Mutations in a nanobody against ribosomal protein uL22

The target was uL22, a protein of the large ribosomal subunit, from Desulfatibacillum aliphaticivorans.

Target sequence: MQVKATAKYMRVSPQKVRKVADAVKGKPVEAGLNVLQFMPQKSAAMIAKVIRSAVANAEVGGVDVDDLVIKGVIADQGPTLKRFRARAQGRGARILKRTSHITVVLEQ

Starting nanobody (VHH, 115 residues): QLQLVESGGGLVQAGGSMRLSCAASRNTGRSIMGWHRQAPGKQRELVAKIKGTDADYADSVKGRFTISRDNTKNTVYLQMNSLKVEDTAVYYCAAEYPLLYLKYWGQGTQVTVSS

In silico complex, binder last:
């Protein structure tokens, strides 16, 4: 049985998400969360939040949370946000901010 | 959803002993299981907790109470010895997964210690 959760429009690039995702794939949920809590990357906290959402979905469905494993963490490309420096130092530079849709899949 | 059901409460003489049981509806072997109590007019307080084999106790019950766990029965116990009138309270079983941000409570069982 699989249960999942998705967080859309996360302000982190898919590449950064996938790098952290590799550290937790295949681990029991608590072991994965323990790894993430000591990682300094912004994406680790984001993935942990999505994992907890997926656990909540599993709990509502009556799944034994002791037995859950992180099957995968999937990063899909979201929109790229364009920002222009409002203080106008005359350069006109654009700032590109990549986003991701993060899906966590848990399996019993 | 995980269900916790307490049993074993009742009336006991001061100096007596009583054992509380808490049956879980599912495997809770990775959780922190614990007992809390709430006396009339007071805040609920931690009495004892256990994770794996590591038990921890409130100062007021150390040496008198023992928490134990039988994972084959999904049951946690609180052995209460040398009971005092001030131990009178509703005792609640709790299961907690701190990293998952989950905490579950039972309905409580009354313990009354008379002199």
């Amino acid at each position: 049985m699989q249960v999942k959760a998705t967080a859309k429009y996360m302000r982190v690039s898919p590449q950064k998400v996938r790098k952290v995702a590799d550290a937790v794939k295949g681990k029991p949920v608590e072991a994965g969360l323990n790894v993430l809590q000591f990682m300094p990357q912004k994406s680790a906290a984001m993935i942990a939040k999505v994992i907890r959402s997926a656990v909540a979905n599993a709990e509502v469905g009556g799944v034994d949370v002791d037995d859950l494993v992180i099957k995968g963490v999937i990063a899909d490309q979201g929109p790229t946000l364009k920002r222009f420096r409002a203080r106008a130092q005359g350069r006109g530079a654009r700032i590109l901010k990549r986003t991701s849709h993060i899906t966590v899949v848990l399996e019993q | 959803q995980l269900q916790l059901v307490e049993s074993g409460g009742g009336l006991v003489q001061a100096g007596g002993s009583m054992r509380l049981s808490c049956a879980a509806s599912r495997n809770t072997g990775r959780s922190i299981m614990g007992w809390h109590r709430q006396a009339p007019g007071k805040q609920r307080e931690l009495v004892a907790k256990i994770k794996g084999t590591d038990a921890d106790y409130a100062d007021s019950v150390k040496g008198r109470f023992t928490i134990s766990r039988d994972n084959t029965k999904n049951t946690v116990y609180l052995q209460m010895n040398s009971l005092k009138v001030e131990d009178t309270a509703v005792y609640y079983c709790a299961a907690e997964y701190p990293l998952l941000y989950l905490k579950y409570w039972g309905q409580g069982t009354q313990v009354t210690v008379s002199s």

The site on uL22 was mostly helical. It combined hydrophobic residues (V29, L33, V55, A56, V65) with acidic ones (E30, E59, D66), the basic R52 and a short loop from G62 to D64. The nanobody met it mainly through CDR1 and CDR3. Residues are numbered sequentially along each chain, without an antibody numbering scheme. All structures and effects on binding were computed, and none has been tested experimentally. Each mutant was made from the baseline, the best design up to that point.

1. Following G29→A and Y101→E, the complex was predicted to be about as stable as the starting one. In CDR1, G29 had made a backbone hydrogen bond to target D66, which alanine only grazed. In CDR3, glutamate lay against target R52 as the tyrosine had, and added a salt bridge. Neither mutation was kept.

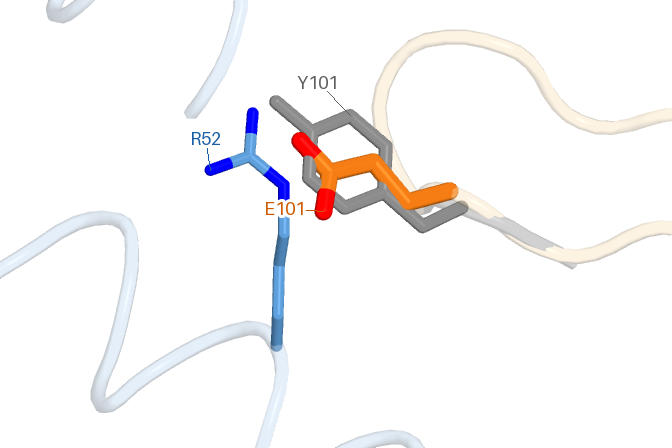
Y101→E beside target R52, with the old side chain in gray, the new one in orange and the target residue in blue. Dashes in these pictures mark polar contacts in a single prediction; only those that persist from model to model count as bonds in the text.

2. The single Y101→E mutant was expected to bind much as the baseline did. The salt bridge to target R52 formed again, but perhaps only repaid the cost of desolvating the charges and losing the ring. Comparison with the first mutant suggested that G29→A had also mattered little. The baseline stood.

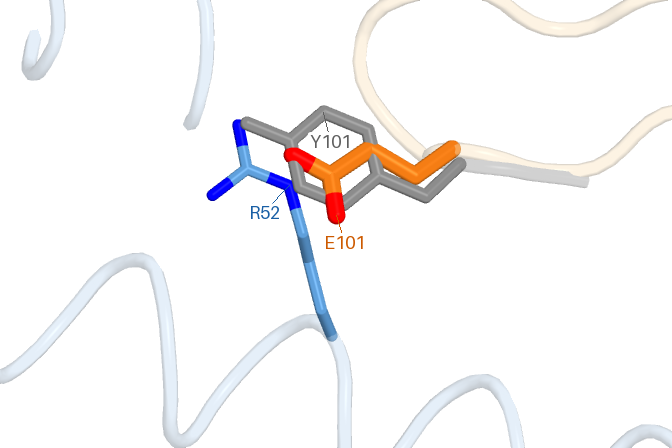
Y101→E next to target R52.

3. Y101→W with L102→V was predicted to be unfavorable for binding. Tryptophan still rested on target R52, while position 102 stayed marginal, brushing target V55 and E59 instead of V55 and V65. These small shifts did not explain the loss, and the pair was dropped.

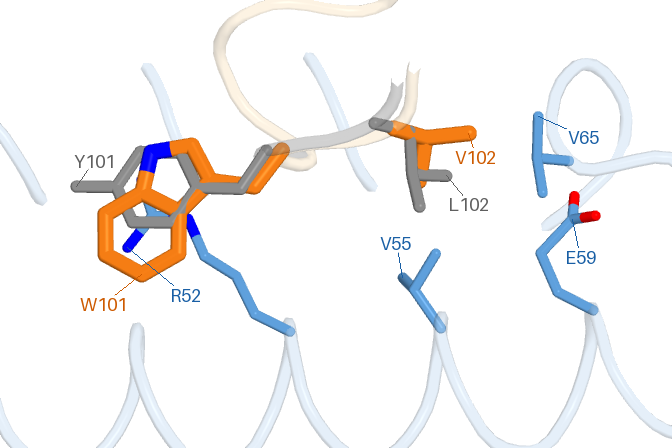
Y101→W and L102→V with target R52, V55, E59 and V65.

4. After R30→Y and L99→F, the modeled complex was less stable. Tyrosine in CDR1 kept the main-chain hydrogen bond to target D66 but lost the one arginine had made to that residue's backbone. In CDR3, phenylalanine reached beyond target L33 and N34 to E30 and Q37, while binder L100 and Y104 lost their packing against target V65 and E59, respectively. The larger ring may have displaced the loop, though either mutation could have been responsible. Neither was retained.

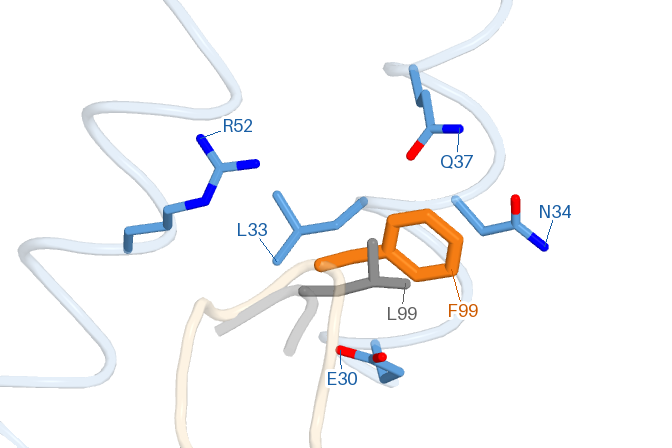
L99→F among target E30, L33, N34, Q37 and R52.

5. The R30→S, L99→Y mutant was expected to bind far less avidly than the baseline, and was discarded. It could not be placed reliably on the target, so its contacts were unknown. Serine plausibly lacked arginine's reach toward target D66, and tyrosine may have fitted poorly where leucine had lain on target L33 and N34.

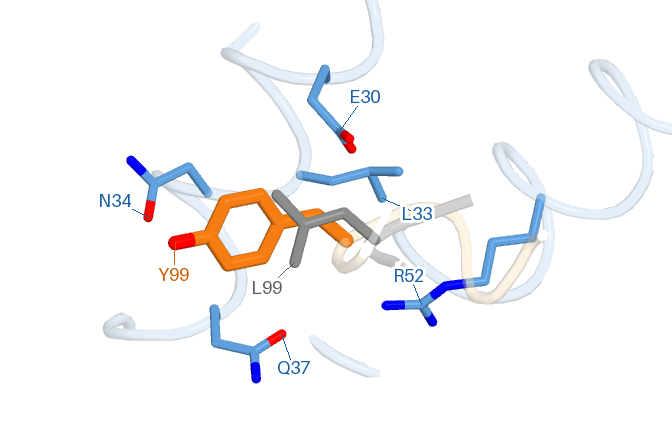
L99→Y with target E30, L33, N34, Q37 and R52.

6. N27→K was computed to be favorable for binding. Asparagine in CDR1 had simply rested against target D66. Lysine preserved that contact and extended to target D67, forming a salt bridge, so a long, positive side chain appeared to suit this acidic stretch. This mutant became the baseline.

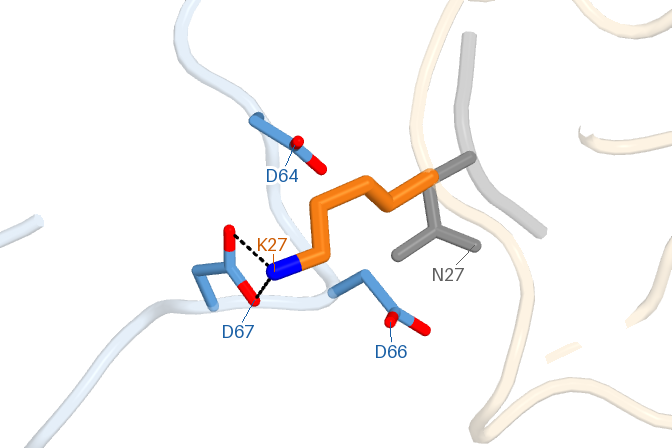
N27→K near target D64, D66 and D67.

7. With Y101→R, the predicted stability of the complex was essentially unchanged. Arginine took over the tyrosine's packing against target R52 despite bringing like charges together. Its flexibility may have softened the repulsion. The baseline kept Y101.

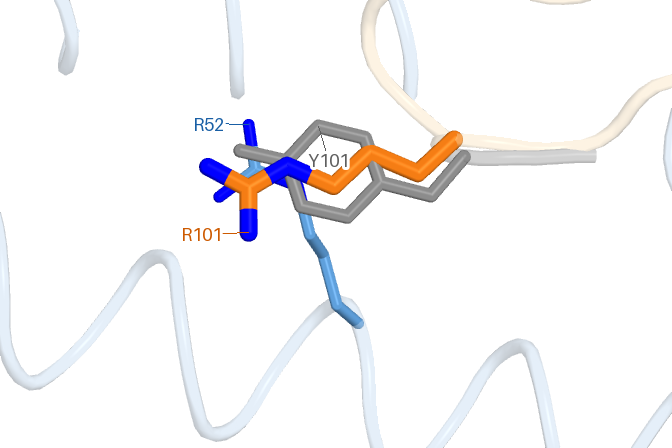
Y101→R alongside target R52.

8. The L100→G, Y104→W mutant was predicted to bind less avidly than the baseline. In CDR3, L100 had covered target V29, E30 and V55, whereas glycine made only glancing contact with target L33 and R52. Tryptophan maintained the tyrosine's hydrogen bond and packing with target E59. Lost hydrophobic burial at 100 seemed the likelier cause, although binder Y97 also let go of target D66. The pair was not kept.

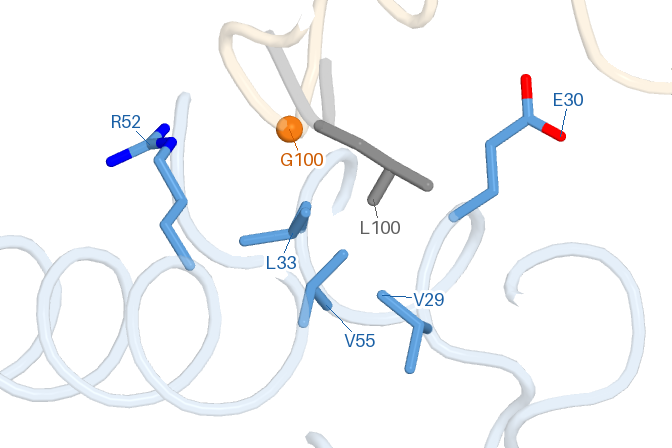
L100→G with target V29, E30, L33, R52 and V55.

9. Y97→F with L102→N was computed to be strongly unfavorable for binding, and gave no trustworthy model of the complex. In the baseline, Y97 of CDR3 had lain against target E30, V65 and D66 and hydrogen-bonded to D66, while L102 touched target V65. Removing the hydroxyl or putting a polar amide beside valine could each have hurt. The baseline was unchanged.

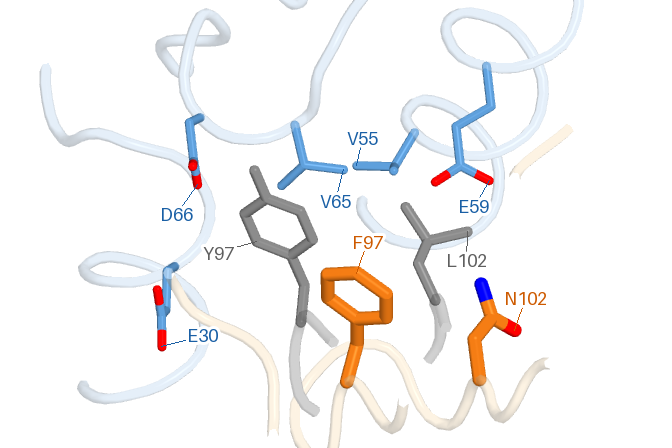
Y97→F and L102→N with target E30, V55, E59, V65 and D66.

10. Following Y97→R and Y104→W, the complex was predicted to be more stable. Arginine replaced the tyrosine's packing and hydrogen bond with salt bridges to target E30 and D66. Tryptophan held target E59 as before, and binder L2 and R26 now engaged that glutamate too, although binder K27 lost its bridge to target D67. Charge complementarity at 97 was an attractive explanation, but neither mutation was tested alone. Both were carried forward.

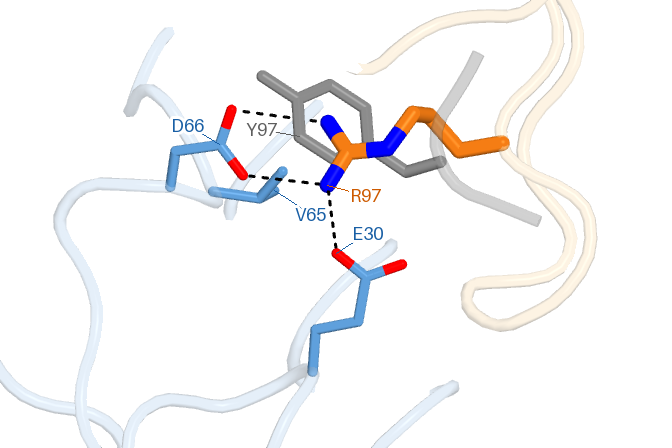
Y97→R with target E30, V65 and D66.

11. The R26→L, Y101→E mutant was expected to bind more avidly than the baseline. In CDR1, leucine gave up arginine's salt bridges to target E59 and D64 and only skimmed target G62 and V63. Binder E101 paired with target R52, and binder L102 shifted from target V55 to A56. The contacts did not readily explain the gain. Y101→E had been neutral earlier, but in a different background, so the credit could not be assigned. Both mutations entered the baseline.

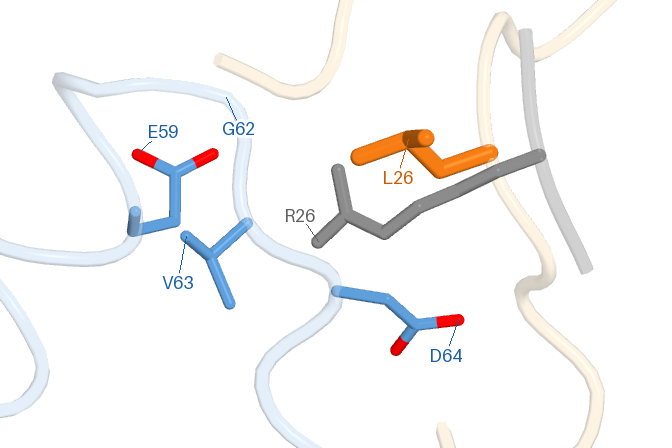
R26→L near target E59, G62, V63 and D64.

12. L99→Y with L100→Q was predicted to be highly unfavorable for binding. Tyrosine retained the leucine's contacts and even added a hydrogen bond to target N34. Glutamine, however, left target E30 and V65 for V55, and binder R97 lost its salt bridge to target E30. More polar side chains probably suited this largely hydrophobic patch poorly, and both leucines stayed.

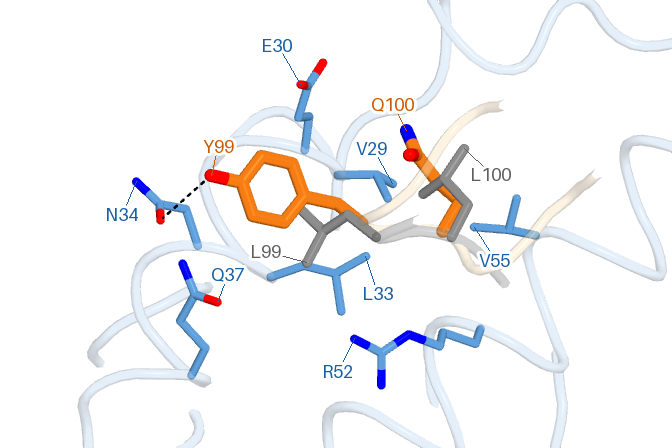
L99→Y and L100→Q among target V29, E30, L33, N34, Q37, R52 and V55.

13. After L26→I and L100→E, the modeled complex was less stable. Isoleucine made a contact with target D64 that leucine had lacked. Glutamate lay against target L33, V55 and V65, which put a carboxylate on a nonpolar surface and close to the like-charged target E30. That seemed the more probable penalty. Neither mutation was adopted.

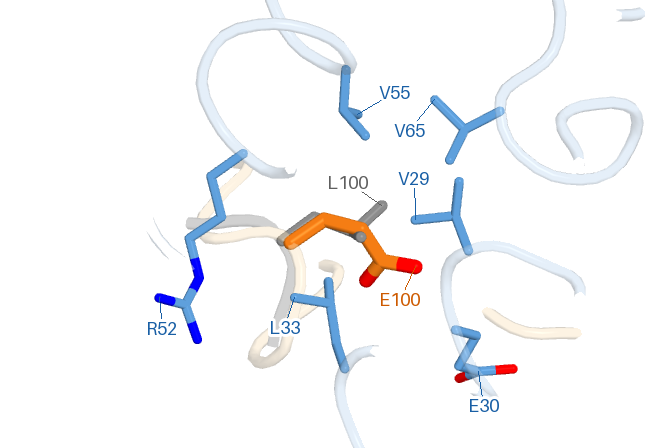
L100→E with target V29, E30, L33, R52, V55 and V65.

14. The E101→G, W104→Y mutant was expected to bind less avidly than the baseline, and was set aside. Glycine lost the salt bridge and nearly all contact with target R52, and may have loosened CDR3. Tyrosine reproduced the tryptophan's interactions with target E59, but binder Q1 lost its backbone pairing with that residue. The two contributions could not be separated.

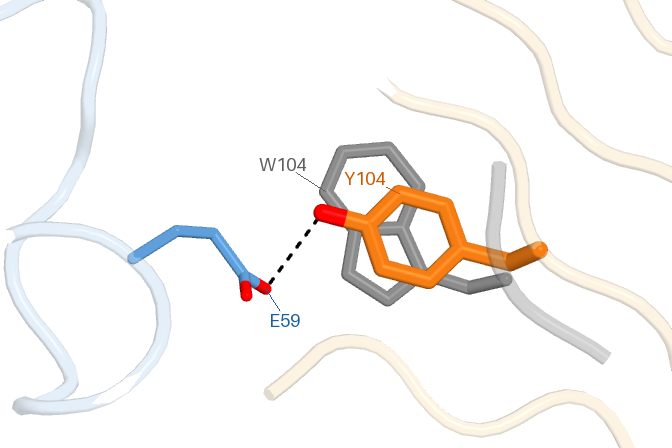
W104→Y beside target E59.

15. R97→Y with W104→R was computed to be roughly neutral for binding. Tyrosine exchanged the salt bridges to target E30 and D66 for packing on target V65 and a hydrogen bond to D66. Arginine at 104 replaced the ring's packing and hydrogen bond with a salt bridge to target E59. A gain at one position may have offset a loss at the other, and the baseline stood.

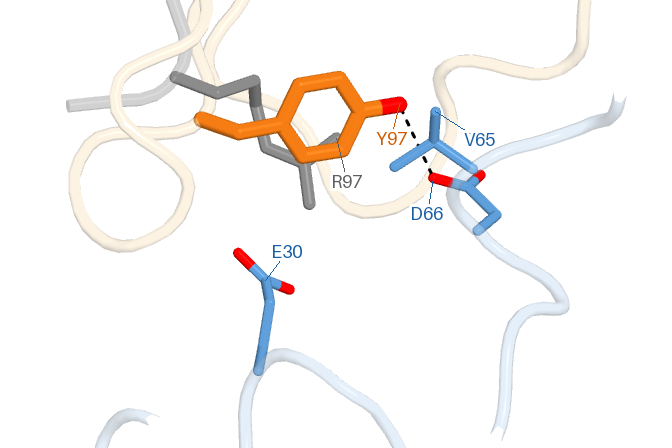
R97→Y with target E30, V65 and D66.

16. Following R30→N and R97→D, the complex was predicted to be far less stable, and no dependable binding geometry emerged. Both arginines had formed salt bridges to target D66, and R97 also to target E30. Removing their positive charges while adding a negative one probably turned attraction into repulsion. The arginines were retained.

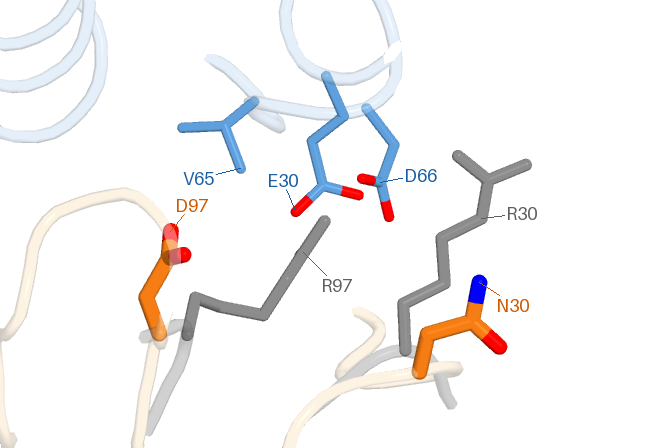
R30→N and R97→D laid onto the baseline's pose, with target E30, V65 and D66.

The best design overall was mutant 11, which differed from the start by R26→L, N27→K, Y97→R, Y101→E and Y104→W. It was predicted to bind far better than the starting nanobody, and its interface was modeled with confidence.

Final sequence: QLQLVESGGGLVQAGGSMRLSCAASLKTGRSIMGWHRQAPGKQRELVAKIKGTDADYADSVKGRFTISRDNTKNTVYLQMNSLKVEDTAVYYCAAERPLLELKWWGQGTQVTVSS

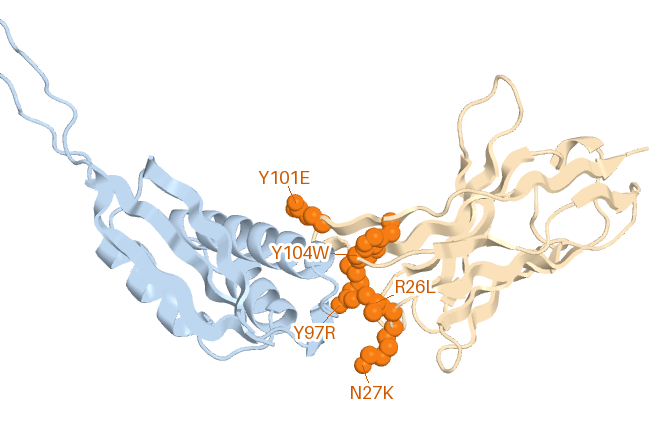
The whole final complex, with the target in pale blue, the nanobody in pale orange and the side chains that differ from the start as orange spheres.

Taken together, the predictions favored positive charge facing the target's acidic residues: binder K27 at target D64, binder R30 at target D66, and binder R97 between target E30 and D66. They also favored leucines at binder positions 99 and 100, over target L33, E30 and V65, with binder L102 against target A56. Position 104 served as a partner for target E59, using tryptophan in the best design. Position 101 accepted glutamate, tyrosine or arginine against target R52, and position 26 did not need a charge.

The changes to avoid, all inferred from double mutants, were an acid at 97, loss of arginine at 30, aromatic rings at 99, and glycine or polar side chains at 100. Pairs that shortened L102 or put glycine at 101 were also predicted to weaken binding.